The starting design is a 77-residue helical minibinder set against a DNA-binding protein from Sphingomonadaceae, or possibly one domain of that protein.

Target sequence: MSMQSYKPTLKMASAARRGLRLREKFDRGGTQVGVDRAHQLVERRDLTAADVKSMHSFFARHDVDKAGKAHKWNSDSDPSAGFIAWLLWGGDAGKQWADRKVRTINDE

Starting binder sequence: MDDREVREEFAALFESGEGDPDEMYTIFFAHPDDDIYDRSERRYASVPDDDNDDEEDEAFLEVLYALLRELIEREDQ

Predicted complex (target, then binder):
Amino acid sequence: MSMQSYKPTLKMASAARRGLRLREKFDRGGTQVGVDRAHQLVERRDLTAADVKSMHSFFARHDVDKAGKAHKWNSDSDPSAGFIAWLLWGGDAGKQWADRKVRTINDE
Amino acid sequence: MDDREVREEFAALFESGEGDPDEMYTIFFAHPDDDIYDRSERRYASVPDDDNDDEEDEAFLEVLYALLRELIEREDQ
Repeated sequence: MSMQSYKPTLKMASAARRGLRLREKFDRGGTQVGVDRAHQLVERRDLTAADVKSMHSFFARHDVDKAGKAHKWNSDSDPSAGFIAWLLWGGDAGKQWADRKVRTINDE
Repeated sequence: MDDREVREEFAALFESGEGDPDEMYTIFFAHPDDDIYDRSERRYASVPDDDNDDEEDEAFLEVLYALLRELIEREDQ
């Protein structure tokens, strides 16, 4: 376990907030795990190394959802369920952040 | 606190250079307005990644500050 805390950035927190707003609006996207993650990010709670690794894995597994045909990626008016889930986990900001932090964890 | 008071409080904290990022973020989103959310999203989405999380947060807040200055100026027209 890393000795450092992993506080989400404001950009990630804002992406998660957007995800929650879109999920409520369109009633799709993410599971309860994703909703719980989004609240952690919005509240800027310190994450563990295990949380960071879980986020890294989420983004790797779900990158293929960008190619989905239903609804649209990166749309406020017609967002796909996959896009909303992506946002709940911090969006592109969260992905890049998790990639950076995983390297730090591995280099310890 | 009404929308103008929220905007002015955020601006004062940012201009002081001593505002706590968590407090400023909370103030900005304390009274959610869909238009403010949508405008802010379009602005901070272009904030580049930074290896230093604190510098990225500073750039994020600067973008929000610029947006609020524009809104305050329009309301005063």

All structures here are computed, and so is every judgment of whether a change strengthens, weakens or preserves binding; nothing is measured.

The binder presents an acidic face to a target surface rich in arginine and lysine. Binder Y25, F60 and L61 gather around target L10, while binder F29 and Y37 lie against target R17. Around this patch, salt bridges run from binder D22 to target K7 and R44, from D34 and D38 to target R21, and from E41 to target R18. The binder loop after helix 3 passes target K11, Q96 and R100. In helix 4, binder D53 engages target W97, R100 and K101, and D57 pairs with target R44. This design is the first reference, and each variant is built on the current reference and compared with it.

The modeled complex suggests that S16A leaves binding essentially unchanged. Binder position 16 lies in helix 1, where neither serine nor alanine makes lasting contact with the target, so the lost hydroxyl has no apparent role at the interface. The substitution is not kept.

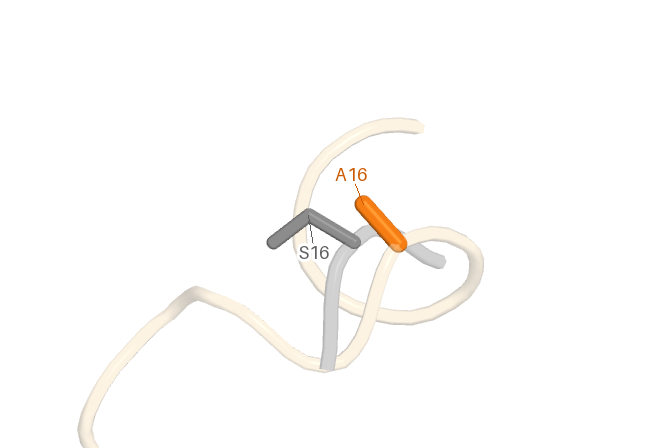
Binder substitution S16A, with the old side chain in gray and the new in orange; target residues, blue in these close-ups, are too distant to appear here. In every panel, a dashed line is a polar contact in that particular model; the text goes by what most predictions agree on, which may be fewer bonds.

Probably, F29L with D38E leaves the binder holding the target more tightly. In helix 2, leucine rests against target R17 as phenylalanine did, so that contact does not need a ring. In helix 3, the aspartate paired with target R21 but sat near the like charge of target D76; the glutamate only grazes R21 and is clear of D76. Binder D51 and E56 gain contact with target R100 and K11 respectively, while binder Y25 loses its hydrogen bond to target R17, and binder D34 and Y37 let go of target R21. Relief of repulsion may contribute, but neither substitution can be credited alone. This variant becomes the reference.

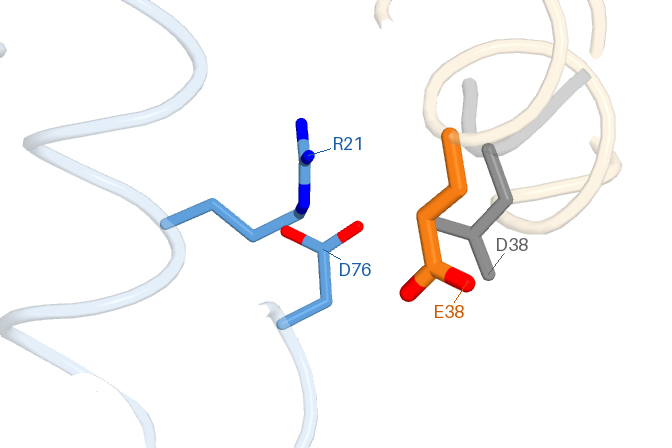
Binder substitution D38E beside target R21 and D76.

With T26K, the binder likely ranks alongside the reference. Neither side chain at this helix 2 position holds on to the target. Binder E41 loses a salt bridge to target R21 but also its unfavorable approach to target D76, changes that may offset each other. Threonine stays.

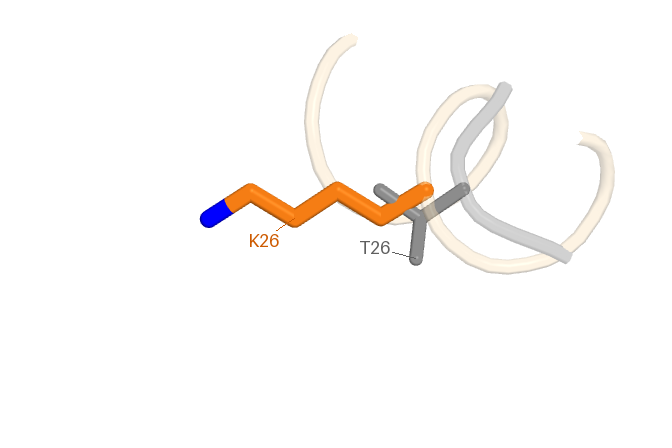
Binder substitution T26K, with no target residue near enough to be drawn.

Modeling suggests that D22E with F60L greatly loosens binding. In the reference, binder D22 bridges to target K7 and R44, and the F60 ring in helix 4 covers target L10, K11 and S14. The variant cannot be placed reliably on the target, so its contacts are unknown. A leucine may cover that patch less well, but the pair does not isolate its effect. Both substitutions are dropped.

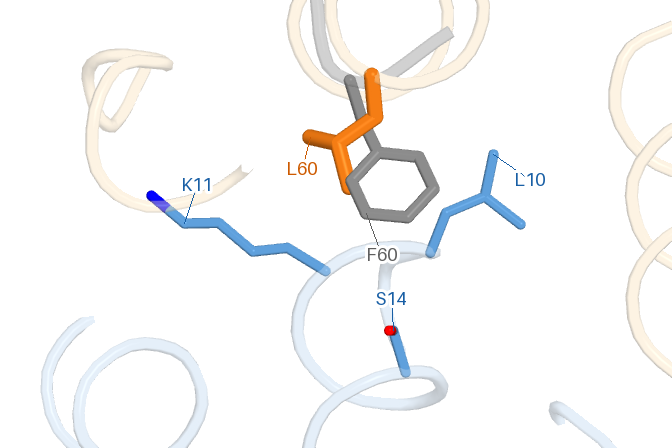
Binder substitution F60L with target L10, K11 and S14.

D22E alone probably leaves the binder less tightly bound. Glutamate still pairs with target K7 and R44, so the contacts do not explain the loss; perhaps the longer, more flexible side chain costs more to hold in place. The decline is smaller than with F60L included, which suggests that losing the ring adds harm of its own. The reference keeps D22.

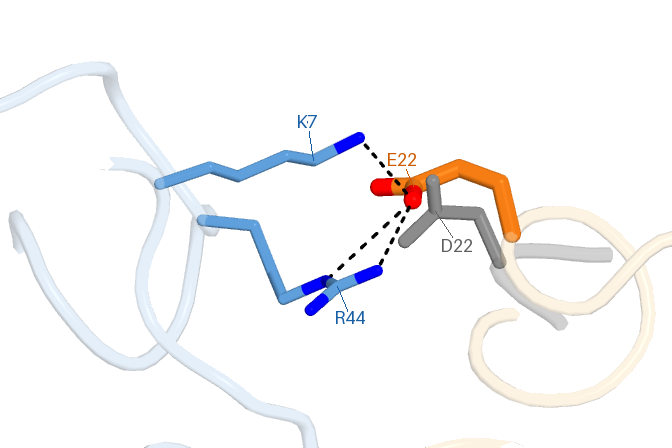
Binder substitution D22E beside target K7 and R44.

With Y44L, the binder likely ranks above the reference. The tyrosine in helix 3 lay against target S14, whereas leucine only brushes target K11 and S14. The gains appear nearby: binder A45 forms a backbone hydrogen bond to target K11, and binder E38 settles against target R21, although binder E56 slips off K11. The smaller side chain may let helix 3 seat more comfortably. Y44L is carried forward.

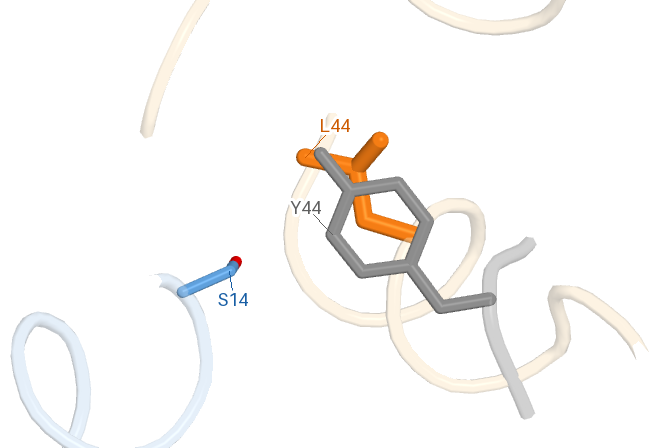
Binder substitution Y44L next to target S14.

The computed complex suggests that L29Y with Y37A loosens binding. The new tyrosine lies on target R17 much as leucine did, but alanine gives up the hydrogen bond and packing that binder Y37 offered that arginine. Binder A45 also loses its bond to target K11, while binder Y25 picks up contacts with target V42 and R44. Either substitution, or their combination, could be responsible, and the reference stands.

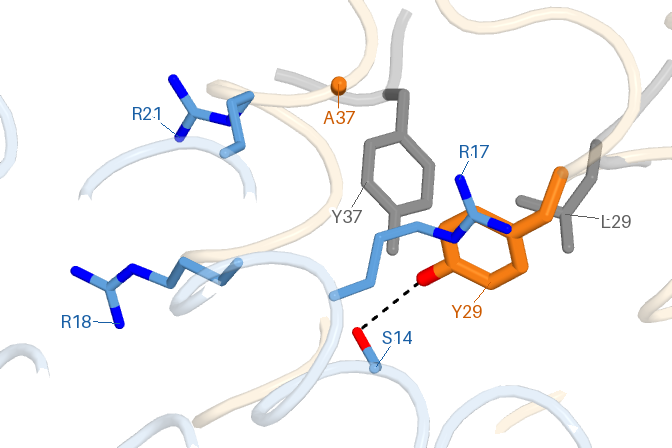
Binder substitutions Y37A and L29Y facing target S14, R17, R18 and R21.

D22E with Y25L probably weakens the binder's hold. Glutamate retains the salt bridges to target K7 and R44 and also leans on R44. One turn along helix 2, binder Y25 sat against target L10, whereas leucine only skims target L10 and R17. Since D22E is already unfavorable alone, the cost of this thinner packing is uncertain. Neither is kept.

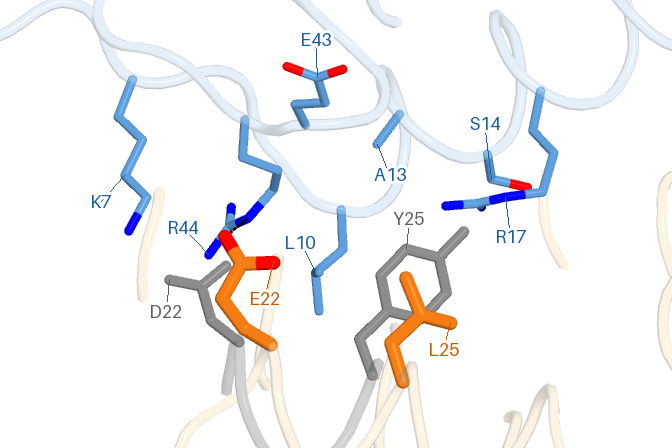
Binder substitutions D22E and Y25L among target residues including K7, L10, R17 and R44.

With D22V, the binder likely falls below the reference. Valine has no charge to offer target K7 and R44 and makes only glancing contact with target L10 and R17. Packing also lapses between binder Y25 and target L10, and between binder E38 and target R21; a new salt bridge from binder D34 to target K25 apparently does not compensate. Together with D22E, this suggests that the site favors both the charge and the short reach of aspartate, which stays.

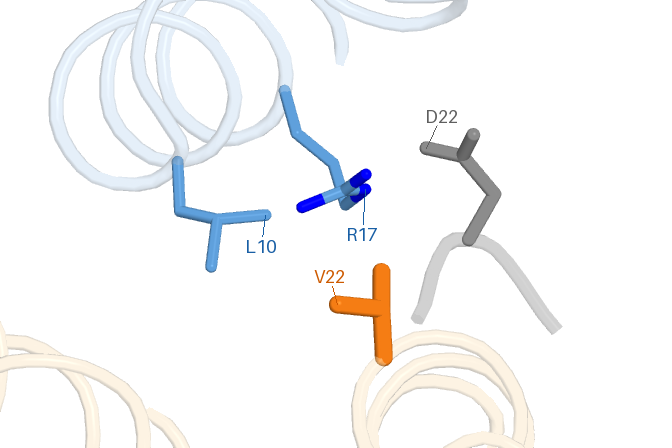
Binder substitution D22V near target L10 and R17, with the old binder superimposed on the new pose.

The model suggests that D51G loosens binding relative to the reference. Binder D51, in the loop before helix 4, rests against target R100, which glycine hardly reaches. Binder D49 switches its salt bridge from target K11 to R100, and binder A45 loses its backbone bond to K11. Glycine may both remove a useful contact and make the loop too mobile. It is not adopted.

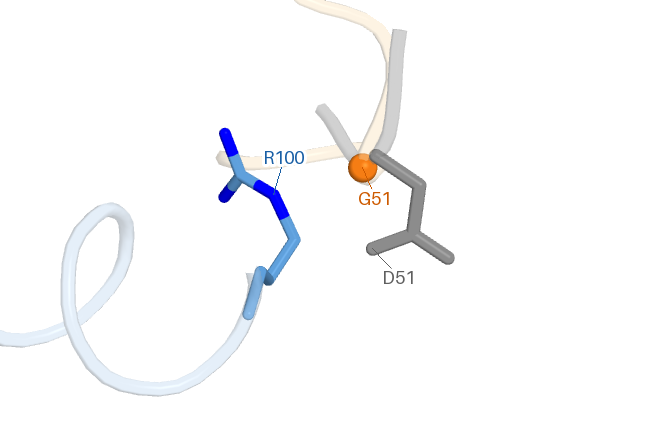
Binder substitution D51G beside target R100.

Probably, D51A with E56K leaves the binder far less tightly bound. Alanine loses the contact with target R100. In helix 4, lysine gives up the glutamate's hydrogen bond to target T9 and puts a positive charge near R100. Farther away, binder E38 and E41 lose contacts with target R21. Removing acids and adding a base beside an arginine is a plausible cause, though the individual shares are unknown. The reference is unchanged.

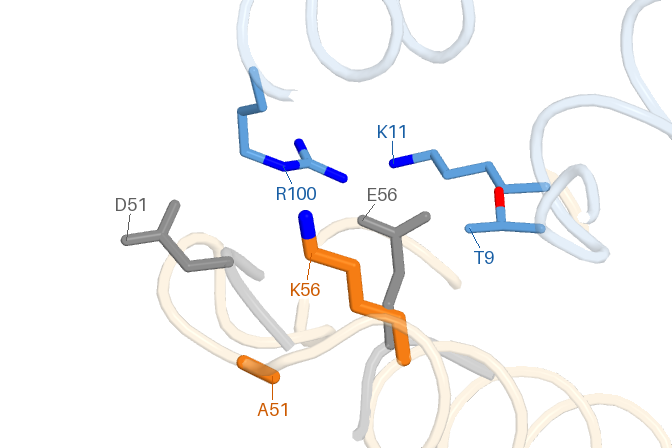
Binder substitutions E56K and D51A with target T9, K11 and R100.

With V47I and D49S, the binder likely ranks level with the reference. Binder loop position 47 bonds to target K11 through its backbone, which isoleucine does just as valine did. Serine gives up the aspartate's salt bridge to K11 but forms a hydrogen bond to target Q96, possibly a fair exchange. The pair appears tolerated but is not carried forward.

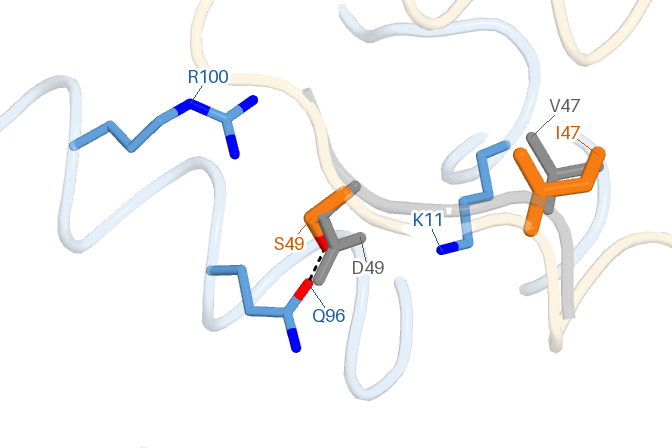
Binder substitutions D49S and V47I with target K11, Q96 and R100.

Modeling suggests that E41P, D49S and D53F together sharply loosen binding. No dependable placement emerges for this variant. In the reference, binder E41 pairs with target R18 and R21, and D49 with target K11. Binder D53 touches target T9, hydrogen bonds to W97 and pairs with R100 and K101. Proline could distort helix 3, and phenylalanine cannot reproduce the polar network of D53. These two are likelier causes than the previously tolerated D49S, but neither is isolated. All are discarded.

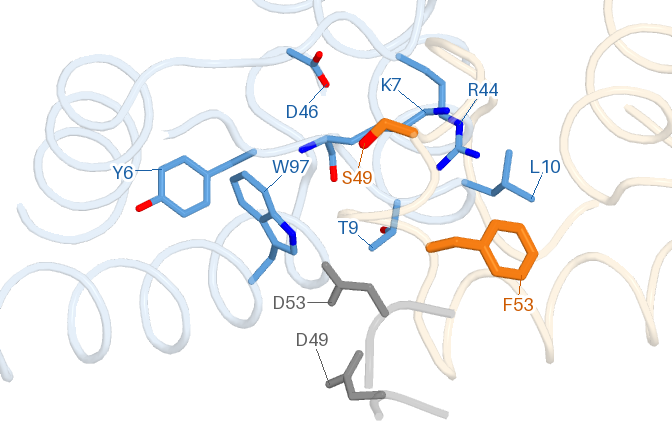
Binder substitutions D53F and D49S, with the variant superimposed on the earlier pose, near target residues including K7, T9, L10, R44 and W97.

R7Y, Y37A and V47A together probably leave the binder gripping the target more tightly. Binder position 7, in helix 1, has no lasting target contact before or after. Binder A37 again gives up target R17, and A47 keeps the backbone bond to target K11. In the loop, binder D51 gains a backbone hydrogen bond to target R100, while D49 stops leaning on target Q96. A better-seated loop is possible, but the contacts do not clearly explain the gain or assign it to one substitution. Binder Y37 is evidently dispensable in this setting. The variant becomes the reference.

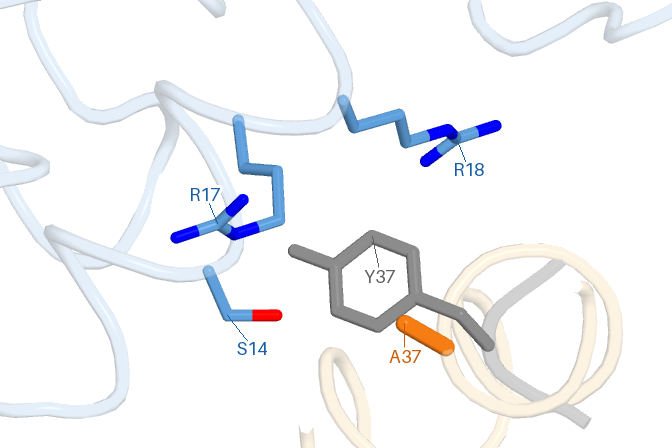
Binder substitution Y37A opposite target S14, R17 and R18.

With D22V, T26K and E41D, the binder likely ranks far below the reference. Valine again forfeits the salt bridges to target K7 and R44, and the lysine finds no steady partner. Binder D41 retains the glutamate's contacts with target R18 and R21, but neighboring binder E38 loses the salt bridge it makes to R21 in the current reference. D22V is unfavorable alone and presumably contributes; shortening E41 may add to the damage. None is kept.

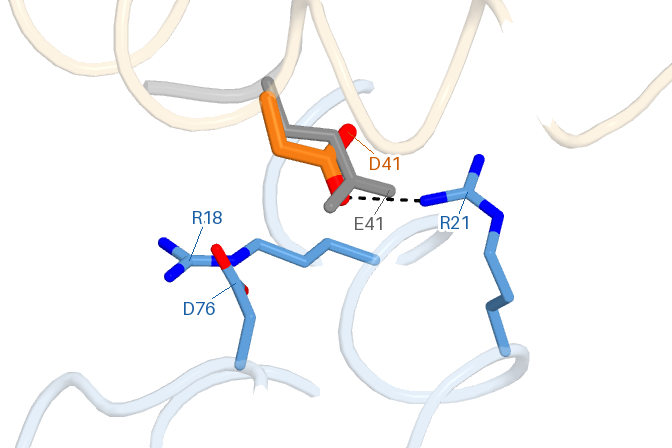
Binder substitution E41D with target R18, R21 and D76.

The modeled complex suggests that T26K with D51G loosens binding. The lysine again stays off the target. Glycine loses the packing and the backbone hydrogen bond that binder D51 made with target R100, and a new salt bridge from binder E56 to R100 apparently falls short of replacing them. The earlier single substitutions point to D51G as the cause. The reference holds.

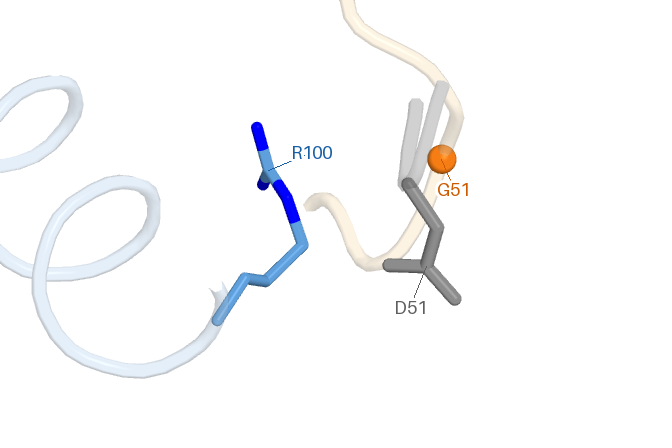
Binder substitution D51G next to target R100.

Probably, M24A, E38N and E70T leave the binder much less tightly bound. Binder positions 24 and 70, in helices 2 and 4, make no sustained target contact in either form, though they could affect the fold. Asparagine still lies against target R21 and hydrogen bonds to target R17, but a neutral amide cannot keep the glutamate's salt bridge. Binder E41 also shifts a salt bridge from target R18 to R17. The variant is set aside.

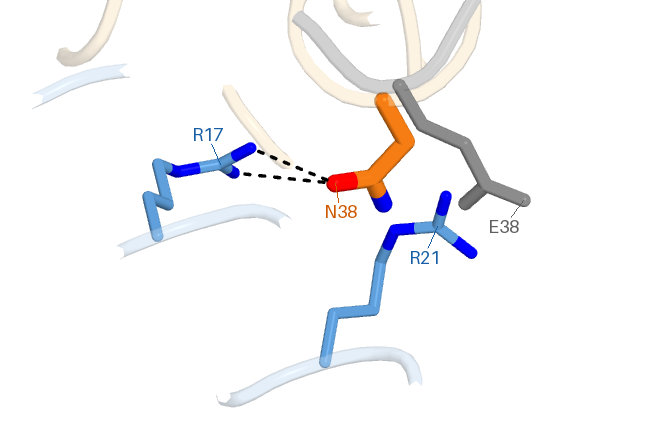
Binder substitution E38N beside target R17 and R21.

With V6A and E38N, the binder likely ranks far beneath the reference. Binder position 6, in helix 1, stays out of the interface. Here the asparagine leaves target R21 and merely grazes target D76. Binder E41 loses its bridge to R21 too, and binder R42 its hydrogen bond to the backbone of target N74, despite gains for binder L44 and D49. Large losses in both E38N variants suggest that the negative charge matters, although the substitution is never tested alone. Neither substitution is adopted.

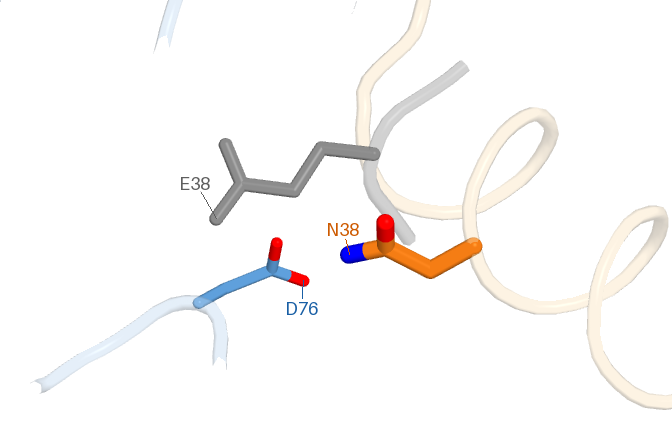
Binder substitution E38N near target D76, with the old binder superimposed on the new pose.

The best design carries R7Y, F29L, Y37A, D38E, Y44L and V47A. It is predicted to bind far better than the starting design, and its interface is modeled with confidence.

Final binder sequence: MDDREVYEEFAALFESGEGDPDEMYTIFLAHPDDDIAERSERRLASAPDDDNDDEEDEAFLEVLYALLRELIEREDQ

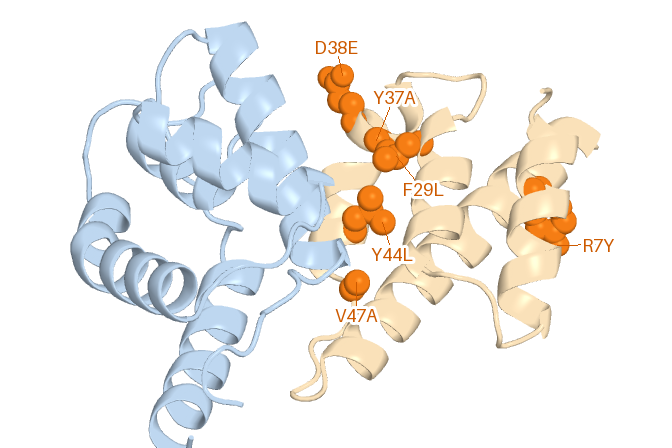
The whole final complex, with the target in pale blue, the binder in pale orange and the side chains that differ from the start as orange spheres.

For this target, the predictions favor well-placed acids around a small hydrophobic patch. Single substitutions give the firmest support to aspartate at binder position 22, facing target K7 and R44, aspartate at 51, against target R100, and leucine over tyrosine at 44. Combined substitutions suggest keeping binder E38 and E41 at target R21 and R18, D53 at target W97, R100 and K101, and E56 at target T9. They also favor the ring of binder F60, which surrounds target L10 together with Y25 and the untested D57 and L61. Leucine suffices at binder position 29 against target R17, and position 37 can be small. Binder positions 45 and 47 hold target K11 through the backbone, with alanine, valine and isoleucine all preserving that bond at 47.

The predictions argue against lengthening or neutralizing binder D22 and against glycine at 51. With less certainty about the individual causes, they also disfavor a neutral amide at 38, proline at 41, a bulky hydrophobic residue at 53, a smaller side chain at 60 and positive charge near target R100.